# Fitting a minibinder to a carboxymuconolactone decarboxylase-like protein

The surface covered by this binder was mostly helical, with exposed aromatic and aliphatic side chains set among polar groups and arginines. It belonged to a bacterial carboxymuconolactone decarboxylase-like domain-containing protein, and the binder was a four-helix miniprotein of 80 residues.

Target sequence: MKETLPEHFQDLVRKYPEVWEAHQKLSEACAQAGPLDRKTRELIKVGISGAANQITALQRHAVMAVQAGATEEEVYQTILLLITTVGFPRASAALQWAQNALTTG

Starting binder sequence: GLSIRERFIRTEKLKERLKRLAEQGDEDSRELLRIIRLGQDNDGQDEIALQAARAVDRVSPNFLSLPDDELAAVVRRALQ

Modelled complex:
């Protein structure tokens, strides 16, 4: 099977480069606007992604939090905070997603 | 095959390389970085970013070990 870049995404980036450049700069500015370090920002995004039911984003942020120095226990605690804010079924699913992403090999 | 963790780490390392190349003026690297971020930063699946990394991997499986000029050429081919 031949893997190629998605044509629609390439077209959007080529047609509207200034929009996507501005989006990238905004993302960087948000990340650098205050004192939160990368570990803390990634853990916050684990929580946001879990609450929004965004499986692969949660998995990416969990992995990146660990890469930035978070323990797996800290990732799981972040997700436990969802139980009393968005409900246990959402939090339980998010725990499974994070566990799957943090398992090596 | 690569684990989920390894795929995300590999994609993030690619992003770091593309950012450096884009700062050096490489427009293909800037474009690919935008595609990866579009897939990651918008309310969709990370699959687009992972597909982008796989497209680069298909051109050169050892892309993370290449010098910058060779990586830029690999990126140009991946965008074709």
């Amino acid at each position: 099977m031949k893997e190629t870049l998605p044509e629609h995404f390439q077209d959007l980036v080529r047609k509207y480069p200034e929009v996507w450049e501005a989006h990238q700069k905004l993302s960087e500015a948000c990340a650098q606007a205050g004192p939160l370090d990368r570990k803390t920002r990634e853990l916050i995004k684990v929580g946001i992604s879990g609450a929004a039911n965004q499986i692969t984003a949660l998995q990416r942020h969990a992995v990146m939090a660990v890469q930035a120095g978070a323990t797996e226990e800290e990732v799981y605690q972040t997700i436990l905070l969802l139980i009393t804010t968005v409900g246990f079924p959402r939090a339980s699913a998010a725990l499974q997603w994070a566990q799957n992403a943090l398992t090596t090999g | 095959g690569l684990s989920i963790r390894e795929r995300f780490i590999r994609t993030e390392k690619l992003k770091e390389r593309l950012k450096r190349l884009a700062e050096q003026g490489d427009e293909d690297s800037r474009e690919l970085l935008r595609i990866i971020r579009l897939g990651q930063d918008n309310d969709g699946q990370d699959e687009i970013a992972l597909q982008a990394a796989r497209a680069v991997d298909r051109v050169s499986p050892n892309f993370l070990s290449l010098p910058d000029d060779e990586l830029a050429a690999v990126v140009r081919r991946a965008l074709q």

The binder's second helix lay along target F9, V13, W20 and Q24, while its first helix crossed target Q59, R60 and V63. Its third helix reached target T56 and the loop around L5. Every structure and outcome described here was computed, and nothing was measured in a laboratory. Each trial modified the best design so far, called the current lead, and was judged against it.

## The start of helix 3 and the aromatic patch

Trial 1 introduced D46A, which gave a better predicted binder. At the start of binder helix 3, the aspartate had rested against target T56 and R60, with a backbone hydrogen bond to the first and a salt bridge to the second. Alanine gave up those bonds and settled against target T56 and A57. A close fit may have been worth more here than a charge pair, which must offset the cost of shedding water. D46A was carried forward.

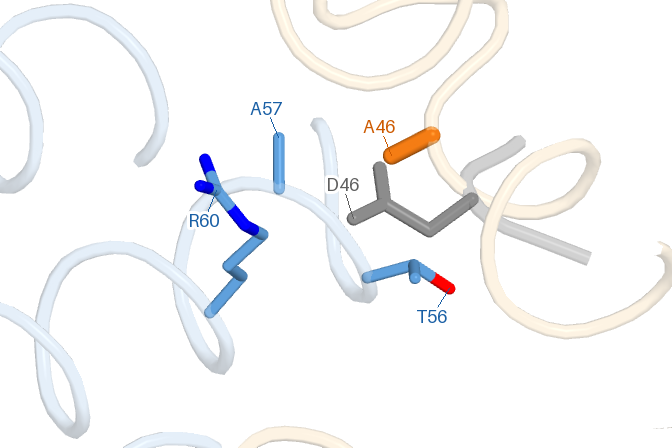
D46A is shown with target T56, A57 and R60, with the old side chain in gray, the new one in orange and target residues in blue. Only one of the repeated predictions is pictured each time, with dashes for its possible hydrogen bonds; the description keeps to bonds found in a majority of the models.

In trial 2, L38F and G44A together produced a better predicted binder. Binder L38 had touched target F9 and W20, and phenylalanine kept both while reaching H23, a plausible fit of a ring among other rings. Binder loop position 44 only grazed target Q54 before and after. Nearby, binder D43 gained contact with target H61. Neither mutation was tested alone, so the credit could not be divided, and both entered the current lead.

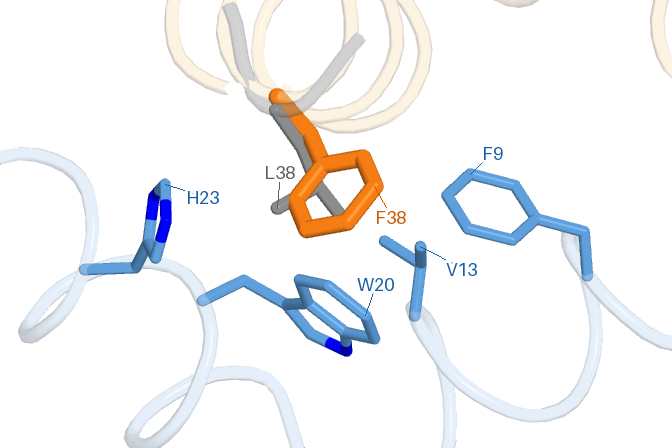
L38F is shown with target F9, V13, W20 and H23.

## The target's N-terminal loop and the flanking helices

Trial 3 paired D41N with Q51W and left predicted binding about the same. Binder N41 preserved the aspartate's hydrogen bond to target S27 and added one to Q24, while binder R37 lost its own bond to Q24. Tryptophan at binder position 51 leaned on target P6, in a loop the glutamine had only skimmed. The new contacts brought no net benefit, and neither mutation was kept.

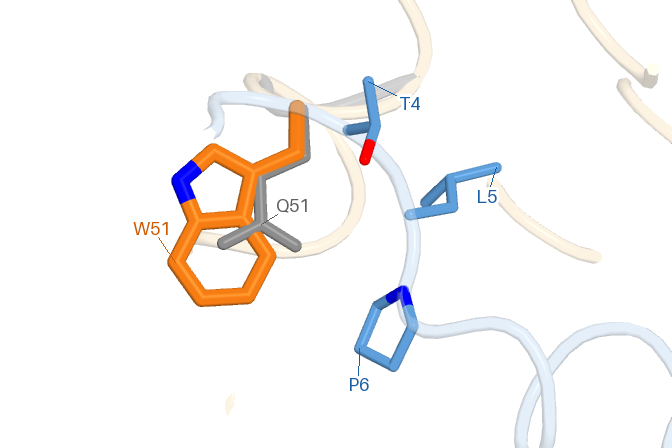
Q51W is shown with target T4, L5 and P6.

With I4T and A44Y, trial 4 yielded a poorer predicted binder. Threonine retained the isoleucine's contacts with target Q59 and A101 and added a hydrogen bond to N100. Tyrosine, like the alanine before it, hardly engaged target Q54. Losing nonpolar surface at binder position 4 may have hurt, but so may placing a bulky ring in the loop.

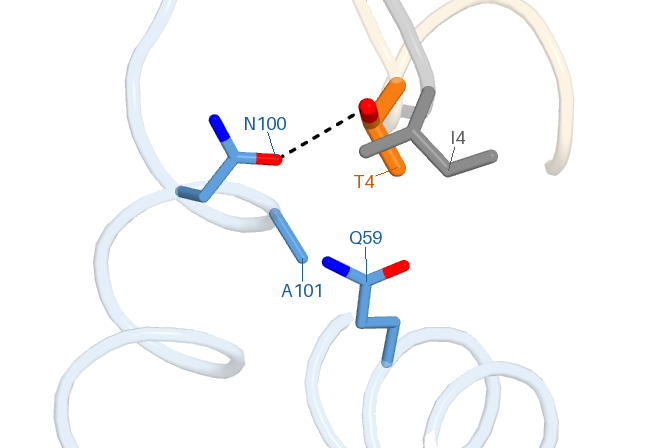
I4T is shown with target Q59, N100 and A101.

R37Q, in trial 5, made a far poorer predicted binder. Glutamine still lay against target Q24 and also met W20, but the arginine's hydrogen bond to Q24 was gone. So were the hydrogen bonds from binder Q40 to target R60 and from binder D41 to target S27. The long, positive side chain may have helped seat this polar end of helix 2.

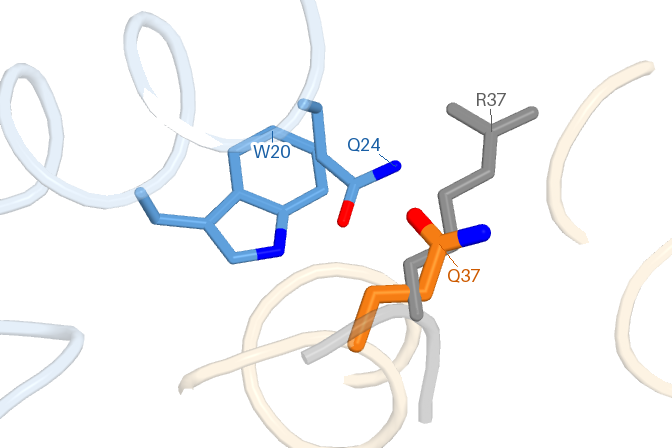
R37Q is shown with target W20 and Q24.

Trial 6 tested Q51A, and the result was a much poorer predicted binder. Both glutamine and alanine only brushed the target's N-terminal loop, so the local contacts did not explain the drop. The hydrogen bonds of binder Q40 and D41 again disappeared, suggesting an indirect change in how the binder sat.

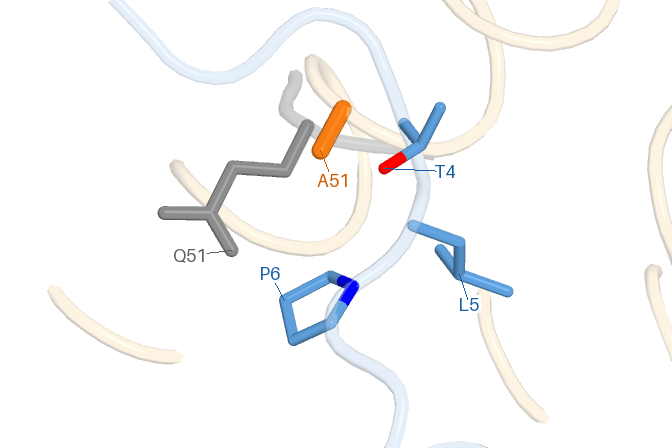
Q51A is shown with target T4, L5 and P6.

## Around target T56, A101 and Q24

Trial 7, A46F, turned the current lead into a far poorer predicted binder. The ring kept alanine's contacts with target T56 and A57 and extended to R60. Meanwhile, binder D41, D43 and E47 lost their packing against target S27, H61 and T56, respectively. The extra bulk probably displaced its neighbors.

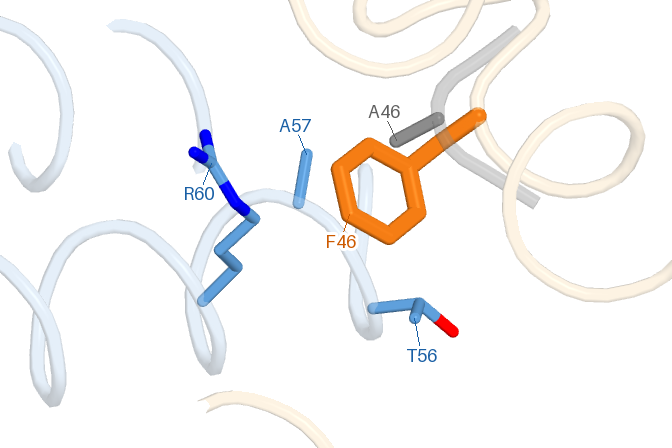
A46F is shown with target T56, A57 and R60.

The I4A design of trial 8 was a much poorer predicted binder. Isoleucine had rested on target Q59 and A101, whereas alanine scarcely reached A101, and binder Q40 and D41 lost their hydrogen bonds to the target. This single mutation suggested that helix 1 needed a substantial nonpolar side chain here as an anchor.

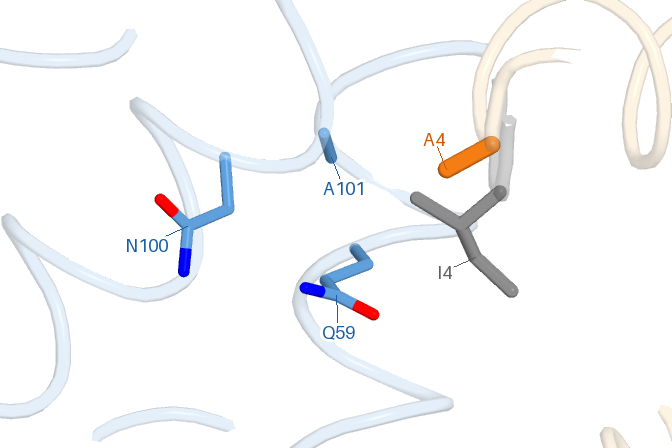
I4A is shown with target Q59, N100 and A101.

Trial 9 combined R37K and R58Q, giving neither a better nor a poorer predicted binder. Lysine stayed against target Q24 without the arginine's hydrogen bond, and binder position 58 lost its faint contact with target E3 and T4. Read alongside R37Q, this suggested that length or positive charge mattered more at position 37 than the hydrogen bond itself. The current lead stayed unchanged.

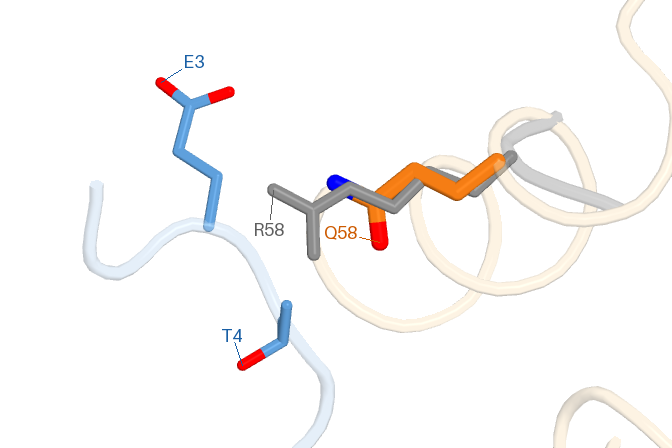
R58Q is shown with target E3 and T4.

R7Y and A46Y came together in trial 10 and gave a far poorer predicted binder. Binder position 7 had no lasting target contact in either form. Unlike alanine, Y46 reached target R60 and hydrogen-bonded to it, keeping T56 but leaving A57, while binder D43 lost its packing against target H61. The resemblance to A46F pointed to crowding, although an effect of R7Y could not be excluded.

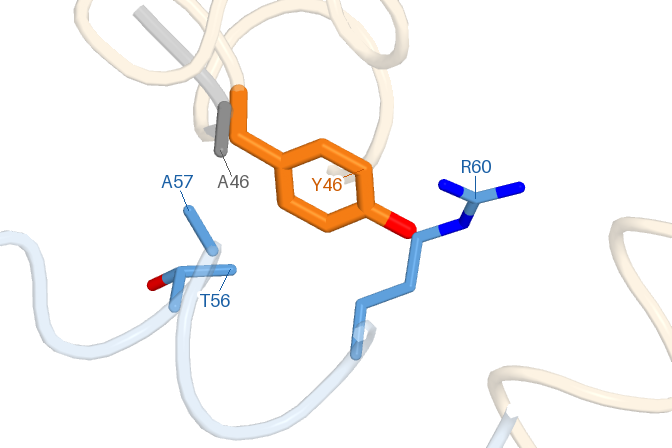
A46Y is shown with target T56, A57 and R60.

## Along the target's first helix

In trial 11, E31I made the design a better predicted binder. The glutamate had formed a salt bridge with target R14. Isoleucine remained against R14 and also met V13, while binder D28 took up a salt bridge to R14 and binder N42 gained a hydrogen bond to target H23. The design apparently gained nonpolar contact without leaving the arginine unpaired. E31I joined D46A, L38F and G44A in the current lead.

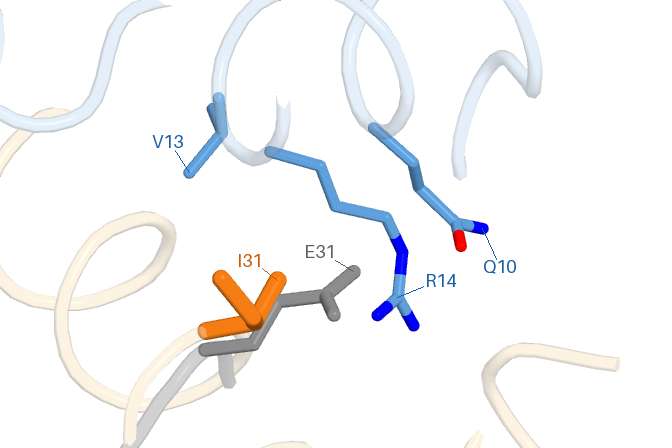
E31I is shown with target Q10, V13 and R14.

Trial 12 introduced I35Y, and a far poorer predicted binder resulted. Isoleucine had nestled among target L5, F9, Q10 and V13. Tyrosine kept L5 and F9 but exchanged the others for P6, and binder D41 and N42 lost their hydrogen bonds to target S27 and H23. This site seemed to suit a compact, branched side chain more than a long ring with a polar tip.

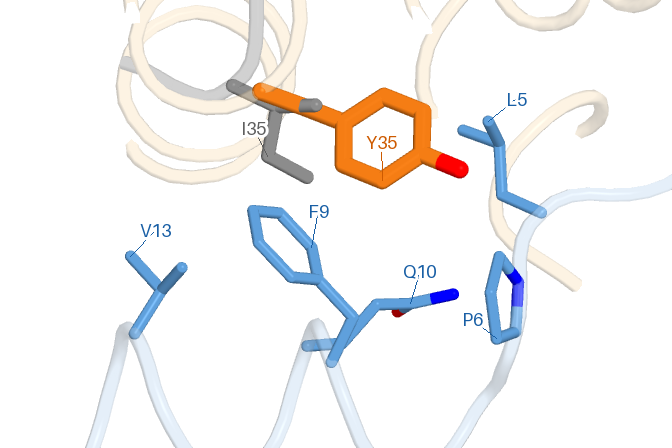
I35Y is shown with target L5, P6, F9, Q10 and V13.

I31W, in trial 13, gave a poorer predicted binder. Tryptophan added target Q10 to the isoleucine's contacts with V13 and R14. However, binder D28 lost its salt bridge, binder I35 came away from target V13, and binder N42 lost its hydrogen bond. The large ring appeared to cost its neighbors more than it contributed.

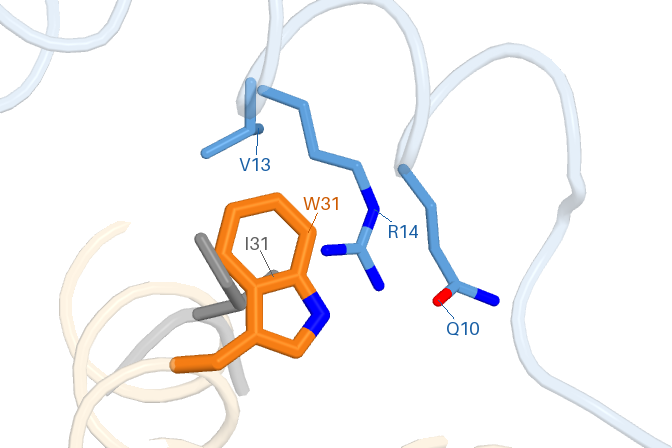
I31W is shown with target Q10, V13 and R14.

## Around target R60 and the N-terminal loop

With A46E, trial 14 produced a poorer predicted binder. Glutamate kept alanine's contacts with target T56 and A57 and formed a salt bridge to R60. That arginine in turn lost its salt bridge with binder E12 and its hydrogen bond with binder Q40, so the new acid seemed to compete with existing partners. Like aspartate and the rings, it may also have been too large for the site.

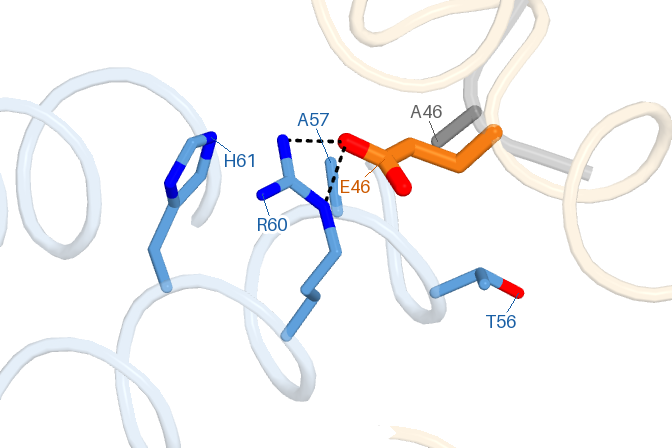
A46E is shown with target T56, A57, R60 and H61.

Trial 15 tested E12P, which made a much poorer predicted binder. Proline retained contact with target M64 but could not replace the glutamate's salt bridge to R60. Lacking a backbone amide hydrogen, it may also have disturbed binder helix 1, and the trial could not separate these effects.

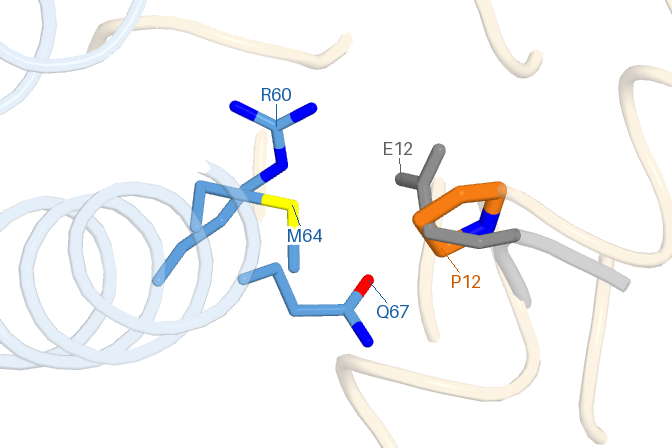
E12P is shown with target R60, M64 and Q67.

After Q51K in trial 16, predicted binding was essentially unchanged. Lysine, like glutamine, made only glancing contact with the loop around target T4 and L5, and binder L79 gained a backbone hydrogen bond to target Q10. Position 51 thus appeared to accept varied longer side chains, though not alanine. The mutation was not kept.

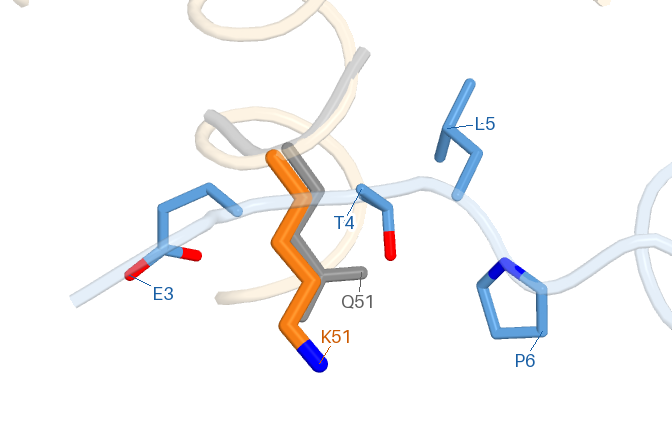
Q51K is shown with target E3, T4, L5 and P6.

## The whole interface

The best design came from trial 11 and carried E31I, L38F, G44A and D46A. It was a far better predicted binder than the starting design, and its interface was modelled with confidence.

Final binder sequence: GLSIRERFIRTEKLKERLKRLAEQGDEDSRILLRIIRFGQDNDAQAEIALQAARAVDRVSPNFLSLPDDELAAVVRRALQ

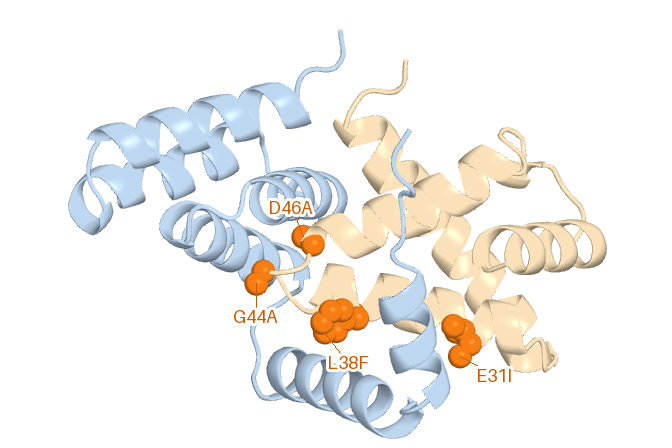
The final complex is shown with the target in pale blue, the binder in pale orange and the side chains that differ from the start as orange spheres.

The predictions favored a nonpolar face on binder helix 2, with isoleucines at 31 and 35 against the target's first helix. F38, which arrived together with A44, continued that face over target F9, W20 and H23. On binder helix 1, they favored isoleucine at 4 beside target Q59 and A101, and a helix-compatible acid at 12 facing target R60. Binder position 46 did best as a small alanine, and position 37 as a long, positive residue. Hydrogen bonds from binder Q40 to target R60 and from binder D41 to target S27 often vanished in poorer designs and seemed worth preserving.

The predictions disfavored large rings at binder positions 31, 35 and 46, acids at 46, alanine at 4 or 51, glutamine at 37 and proline at 12. An added contact tended to disappoint when other binder residues lost theirs in exchange.